A histidine at the end of a helix, with a glutamate beside it and an aspartate on a neighbouring helix, marked the site on this target, a ribosome recycling factor family protein from Vibrio (possibly one domain of it). The binder was a nanobody. All complex structures were predicted and each effect on binding was read from how the predicted interface scored, so nothing here was measured.

Target sequence: MNNEPLTIALPSLIHRIGGDVVKRAKISAAEHGCELKRIRRSRNWQAIGQATDVKCWCQWLAREEPETTRFLTTKLETALAANPTMLETIEEKLLKLVLADPNITLANLMEQTNCTLAQARTARFDAEVL

Starting nanobody: EVQLVESGGGVVQPGGSLRLSCAASGFTSGGGVWYWYRQAAGIERELIARITISGLTYYVDSVKGRFTISRDNSENTMYLQMNSLRAEDTGLYYCAKLRVDYDTADKELIWGQGTLVTVSS

Predicted starting complex, target first:
Amino acid sequence: MNNEPLTIALPSLIHRIGGDVVKRAKISAAEHGCELKRIRRSRNWQAIGQATDVKCWCQWLAREEPETTRFLTTKLETALAANPTMLETIEEKLLKLVLADPNITLANLMEQTNCTLAQARTARFDAEVL
Amino acid sequence: EVQLVESGGGVVQPGGSLRLSCAASGFTSGGGVWYWYRQAAGIERELIARITISGLTYYVDSVKGRFTISRDNSENTMYLQMNSLRAEDTGLYYCAKLRVDYDTADKELIWGQGTLVTVSS
């Protein structure tokens, strides 16, 4: 993944869902490419991961442990909803840029998105046929 | 003992296909994230594909559309189907698997020894 990870604050997580649930959630986070960790010298926790990984992990939690993880899944869902662009594909991101500035150069597209030249050319073509 | 053993490497002509396998043994569960890395001569080892427990995949652009990662949790095995192979795909291919300590949730990346793929005419 080429995007910055989400960091989600989880205040007093053990108090909210219990130590056993937190232990299982740490394991499932790691298995979904995410990390659930305690903030040093704090009752507060944080979840860290790429938005697509966090979304899959959240869906798994809601399916497998819906009642016990409700506080956690609610916080994850809120963070995903607040950051919808982090779920965008590179193709969607490029198309938005071309539509917003039809004169944007291929070099500028590549610099702003870290895409390949081929991806930038495809986005310009796709924007023309919409 | 915790081990990963790759297989399926070999010599193939450009445009050809290979299927790599990685068998895990000694892990206490079938979970965790699986990775394929490759190392060409003179280059640092690079991540080329990854698959999570839920099946969410990642590929680097150079292999996207040509390579497919998959996993079989019941056999504790991961695969890499490589199609439309090119000379630049030549290298040593490593599997890796994330081990999670269920008591501490500490993470450790376990590596295989590698399998050689040579694409030449």
């Amino acid at each position: 993944m080429n995007n910055e990870p989400l960091t989600i604050a989880l205040p007093s997580l053990i108090h909210r869902i219990g130590g056993d649930v937190v232990k299982r959630a740490k394991i499932s986070a790691a298995e979904h490419g995410c990390e659930l960790k305690r903030i040093r010298r704090s009752r507060n926790w944080q979840a860290i991961g790429q938005a697509t990984d966090v979304k899959c992990w959240c869906q798994w939690l809601a399916r497998e442990e819906p009642e016990t993880t409700r506080f956690l899944t609610t916080k994850l869902e809120t963070a995903l909803a607040a950051n919808p662009t982090m779920l965008e594909t590179i193709e969607e991101k490029l198309l938005k840029l071309v539509l917003a500035d039809p004169n944007i150069t291929l070099a500028n597209l590549m610099e702003q998105t870290n895409c390949t030249l081929a991806q930038a050319r495809t986005a310009r073509f796709d924007a023309e046929v919409l | 003992e915790v081990q990963l053993v790759e297989s399926g490497g070999g010599v193939v002509q450009p445009g050809g296909s290979l299927r790599l396998s990685c068998a895990a043994s000694g892990f206490t569960s079938g979970g965790g994230v699986w990775y394929w890395y490759r190392q060409a001569a003179g280059i640092e080892r690079e991540l080329i594909a990854r698959i999570t427990i839920s099946g969410l995949t990642y590929y680097v652009d150079s292999v996207k559309g040509r390579f497919t990662i998959s996993r079989d949790n019941s056999e504790n095995t991961m695969y890499l189907q490589m199609n439309s192979l090119r000379a630049e795909d030549t290298g040593l291919y490593y599997c890796a698997k994330l081990r999670v300590d269920y008591d501490t949730a500490d993470k450790e990346l376990i590596w295989g020894q590698g399998t050689l793929v040579t694409v030449s005419s």

Numbering ran sequentially along each chain, without an antibody scheme. In the starting model, the nanobody's CDR2 loop met target Glu31 and His32 on one helix and Thr52, Asp53 and Cys56 on the other. CDR3 lay along target Lys26, Ile27, Ala30 and Glu31. Each variant was made from the best design so far, called the current lead.

I53P, in CDR2, underperformed the starting design in silico. Binder Ile53 had rested against target Glu31 and His32 and shared a backbone hydrogen bond with Glu31. Proline lacks an amide hydrogen and restricts the backbone, so it may have disturbed that arrangement, although the variant could not be placed reliably on the target.

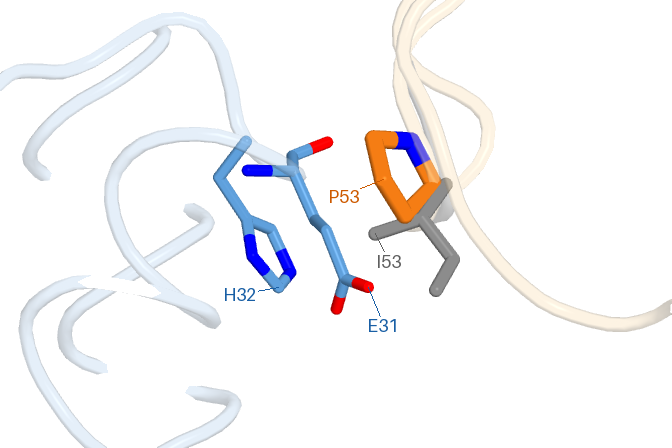
I53P laid onto the earlier pose, with the old side chain in gray, the new one in orange, and target Glu31 and His32 in blue. In every panel, a dashed line is a polar contact in that particular model; the text counts only contacts that most of the models share.

T52N+L56A was predicted to weaken binding. In CDR2, binder Thr52 had touched target His32, while Leu56 lay across target Thr52, Asp53 and Cys56. The swaps put a more polar group by the histidine and removed most of the leucine's surface. No dependable complex emerged, and their effects could not be separated.

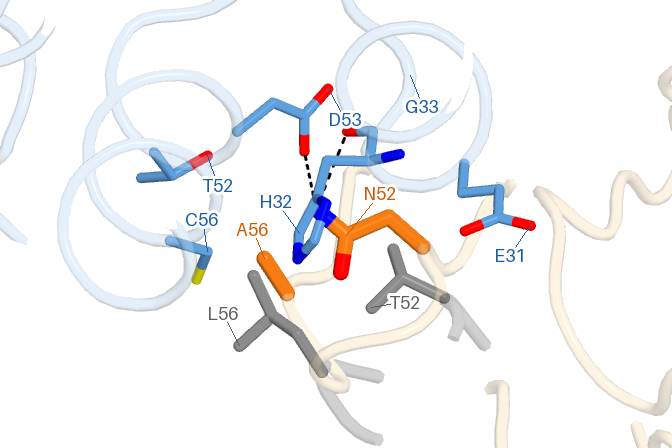
T52N+L56A with target Glu31, His32, Gly33, Thr52, Asp53 and Cys56.

L56S+Y102R outperformed the starting design in silico by a wide margin. Where the leucine had set a hydrocarbon against target Asp53, binder Ser56 gave the carboxylate a hydrogen bond. In CDR3, Arg102 kept the tyrosine's packing against target Ile27 and replaced its hydrogen bond to Glu31 with a salt bridge. Arginine suits such a spot because it carries a positive charge at the end of an aliphatic stem.

The rest of CDR2 resettled. Binder Thr52 left target His32 to contact and hydrogen bond with Asp53, and binder Ser54 gained a hydrogen bond to target Thr52. The salt bridge from binder Arg50 to Asp53 disappeared, as did the backbone bond from binder Ile53 to Glu31. Better partners for the two target acids plausibly explained the gain, but neither swap was tested alone. Both were carried forward in the current lead.

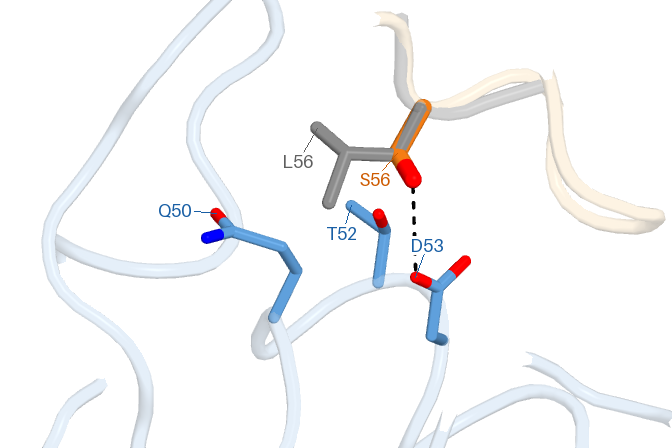
L56S, with the old binder laid onto the new pose, near target Gln50, Thr52 and Asp53.

With S54N, the nanobody was expected to be a much weaker binder than the current lead. Binder Ser54 had hydrogen bonded to target Thr52 and Asp53 while fitting against target Thr52 and Cys56. Asparagine also forms hydrogen bonds, but its larger amide probably could not stand in for a short hydroxyl here. The prediction gave no trustworthy placement.

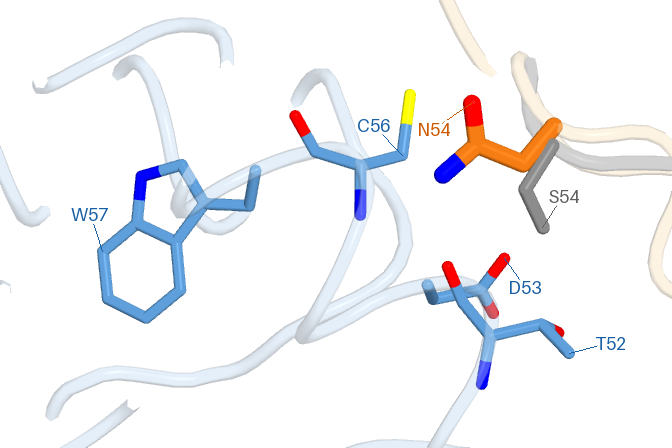
S54N laid onto the earlier pose beside target Thr52, Asp53, Cys56 and Trp57.

T52N+T57R was far inferior by the score. Binder Thr52 had been a hydrogen bonding and packing partner of target Asp53, whereas Thr57 had no consistent contact. Losing the threonine at Asp53 seemed the likelier cause, and both variants containing T52N had fared poorly. Still, the binding mode was unresolved, and the arginine could have contributed.

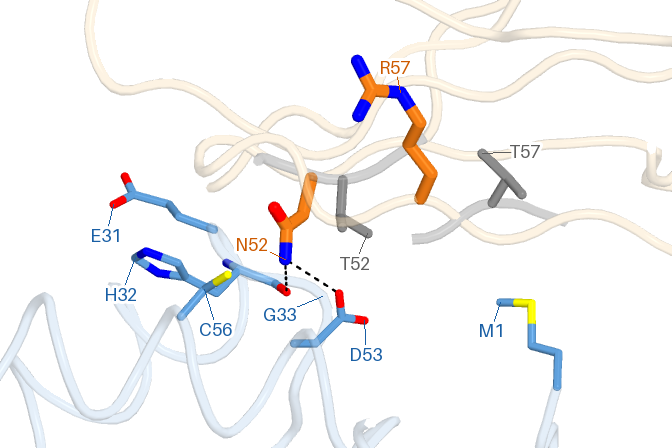
T52N+T57R among target Met1, Glu31, His32, Gly33, Asp53 and Cys56.

V100I, in CDR3, was predicted to weaken binding greatly. Binder Val100 had leaned on target Ile27, and isoleucine reached Ala30 as well. Binder Val33 also picked up target Glu31. However, CDR2 slipped back toward its starting contacts: Arg50 regained its salt bridge, binder Thr52 left target Asp53 for His32, and Ser54 lost its hydrogen bond to target Thr52. One extra carbon may have shifted the whole nanobody, adding local packing at the expense of polar contacts elsewhere.

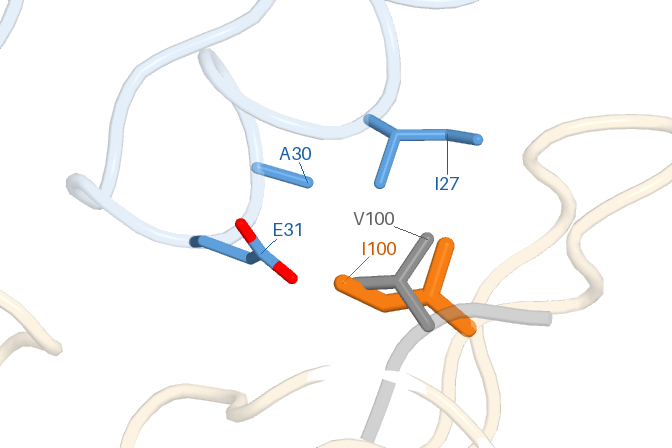
V100I next to target Ile27, Ala30 and Glu31.

G32Y+D101K badly underperformed the current lead in silico. Binder Gly32 in CDR1 had only grazed target Glu31, and Asp101 in CDR3 had only brushed Ile27. Such faint contacts explained little, and the variant had no reliable pose. Either the added bulk or the reversed charge might have altered a loop's shape.

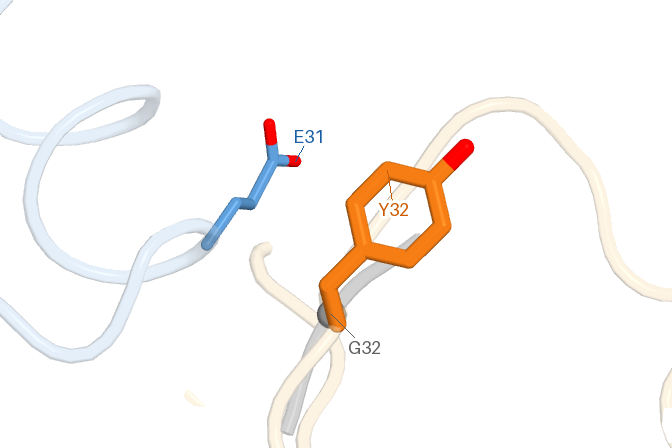
G32Y laid onto the earlier pose near target Glu31.

T57M left predicted binding about the same. Binder Thr57 had no regular partner, and methionine made only glancing contact with target Asn3. This CDR2 side chain appeared to lie at the margin of the interface, and the swap was not kept.

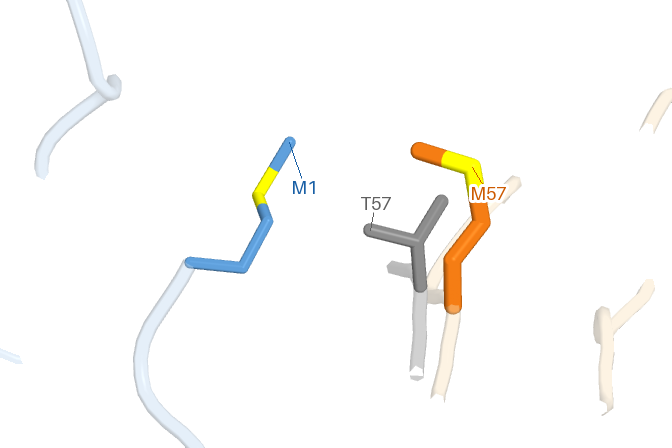
T57M shown with target Met1.

S54N+V100I was expected to be a far weaker binder. It replaced both the serine that bonded to target Thr52 and Asp53 and the valine against target Ile27, and no convincing complex was obtained. Each swap had already been costly alone, and neither rescued the other.

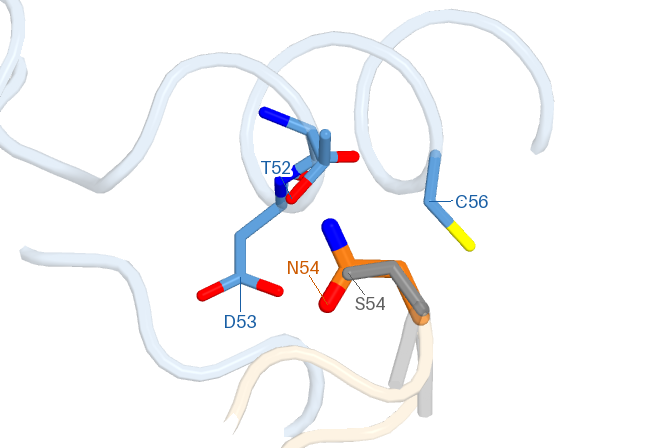
S54N from the double variant, laid onto the earlier pose by target Thr52, Asp53 and Cys56.

By the score, L98V+A105M was greatly inferior to the current lead. In CDR3, Leu98 had covered target Ala30, while Ala105 scarcely reached Ile27. Valine may have been too short to meet the small alanine, or methionine too large for its place beside the helix. With the placement uncertain, both readings stayed open.

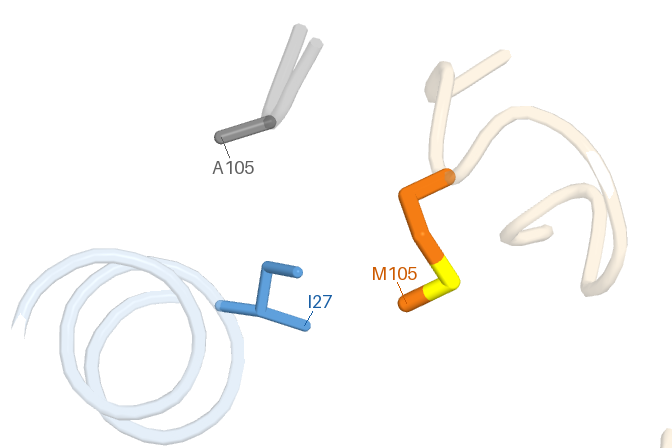
A105M laid onto the earlier pose beside target Ile27.

Y58T, in CDR2, was predicted to weaken binding sharply. Binder Tyr58 had no steady target contact in the current lead, and threonine had none either, so direct contacts did not explain the drop. Elsewhere, binder Ser54 lost its hydrogen bond to target Thr52, while binder Arg50 and Ala105 returned to target Asp53 and Lys26, respectively. The ring may have supported the loop's position indirectly.

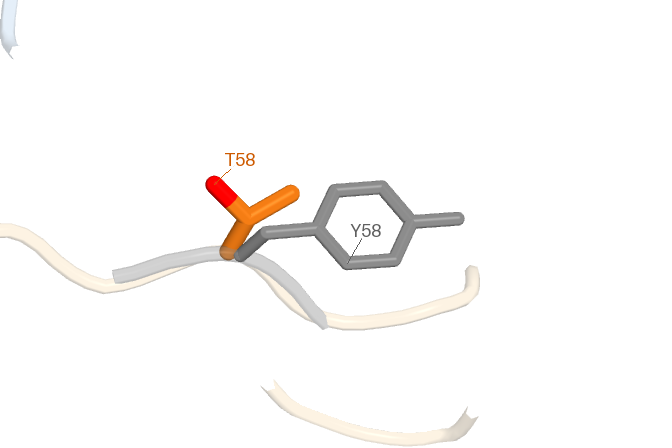
Y58T, with the old binder laid onto the new pose and no target residue close enough to draw.

I53Y underperformed heavily in silico. Binder Ile53 had sat against target His32. Although tyrosine can stack with histidine, this variant found no settled position, which suggested that the large ring did not fit the space.

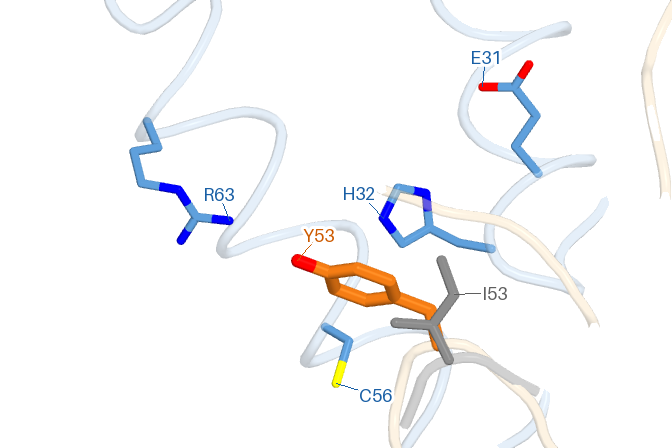
I53Y with target Glu31, His32, Cys56 and Arg63.

G30S, in CDR1, was roughly level with the current lead by the score. Neither glycine nor serine engaged the target consistently. A hydrogen bond appeared between binder Tyr59 and target Asn114 but brought no clear benefit, and the glycine stayed.

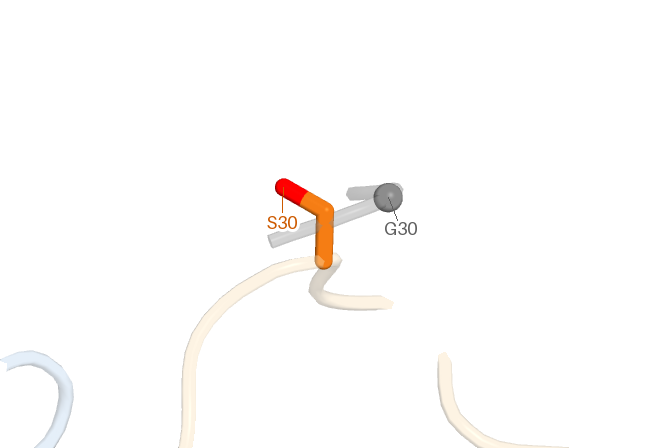
G30S, with no target residue near enough to be shown.

R102N gave a design expected to bind much more weakly. Binder Arg102 had both lain along target Ile27 and paired with Glu31. Asparagine is neutral and much shorter, so it could not form the salt bridge and probably lost packing too, though its complex was too uncertain to inspect. This single swap supported a major role for the arginine.

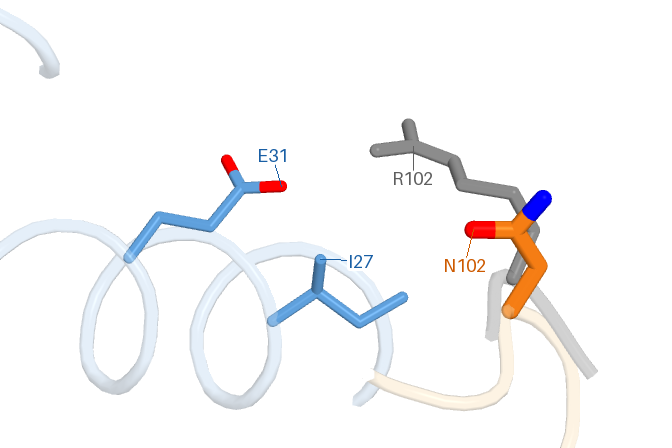
R102N near target Ile27 and Glu31.

I53P, now made alongside Ser56 and Arg102, was predicted to strengthen binding. Binder Pro53 contacted target His32 as isoleucine had, so the contacts alone did not explain the gain. The same swap had hurt the starting design, where position 53 made a backbone hydrogen bond to target Glu31. That bond was already absent from the current lead, so proline may have been able to stiffen the loop without the earlier cost. The swap was kept, and this variant became the current lead.

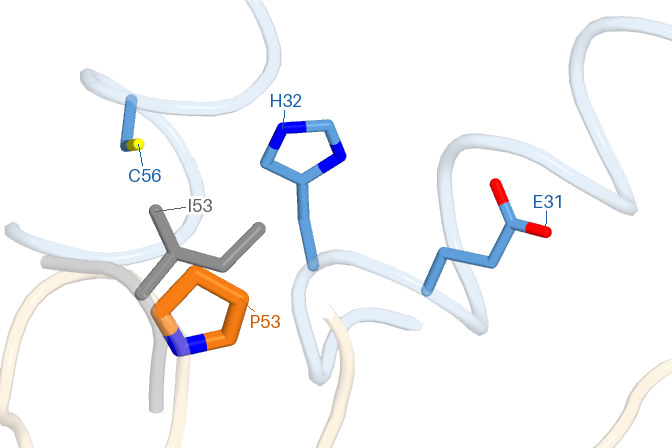
I53P beside target Glu31, His32 and Cys56.

G32Y on its own was far inferior to this lead by the score. Binder Gly32 had been in marginal contact with target Glu31, and tyrosine found no lasting partner. The contacts offered little explanation, but both variants with this swap had fallen steeply, perhaps because CDR1 needed glycine's small size or backbone freedom.

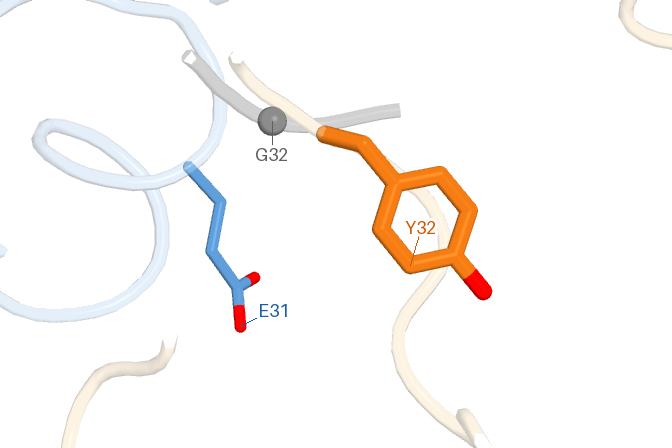
G32Y shown with target Glu31.

The best design overall was I53P+L56S+Y102R. It far outperformed the starting nanobody in silico, and its interface was predicted with moderate confidence.

Final sequence: EVQLVESGGGVVQPGGSLRLSCAASGFTSGGGVWYWYRQAAGIERELIARITPSGSTYYVDSVKGRFTISRDNSENTMYLQMNSLRAEDTGLYYCAKLRVDRDTADKELIWGQGTLVTVSS

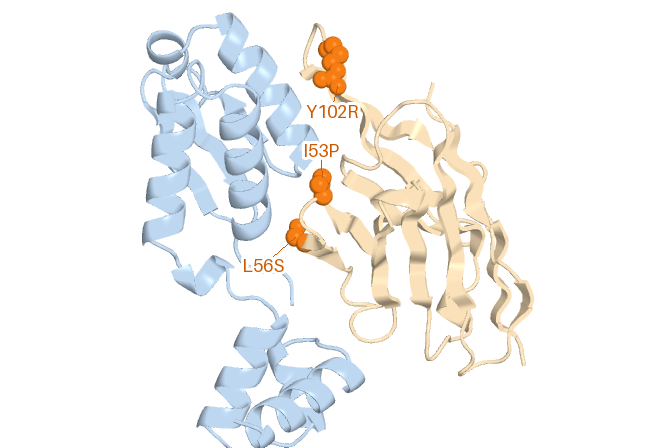
The whole final complex, with the target in pale blue, the binder in pale orange, and the I53P, L56S and Y102R side chains as orange spheres.

Taken together, the predictions favored a binder that met the two target acids in different ways. Target Asp53 was best served by small hydroxyl side chains at binder Thr52, Ser54 and Ser56, with Ser54 also bonding to target Thr52. Target Glu31 suited a long, positive side chain, binder Arg102, which also covered Ile27. Closely sized nonpolar residues completed the core: binder Leu98 on target Ala30, Val100 on Ile27, and Pro53 on His32, the proline being favored only once Ser56 and Arg102 were present. At the rim, binder Tyr58 touched target Asn2, and Tyr59, Gly65 and Asp103 made backbone hydrogen bonds to target Asn2, Asn114 and Lys23, respectively.

The predictions disfavored larger side chains at binder positions 32, 53, 54 and 100, a short neutral residue at 102, and threonine in place of Tyr58, while the single swaps at 30 and 57 made little difference. Extra contacts were no sure gain, since both variants that restored the Arg50 salt bridge while losing the bond from Ser54 to target Thr52 were predicted to bind much more weakly.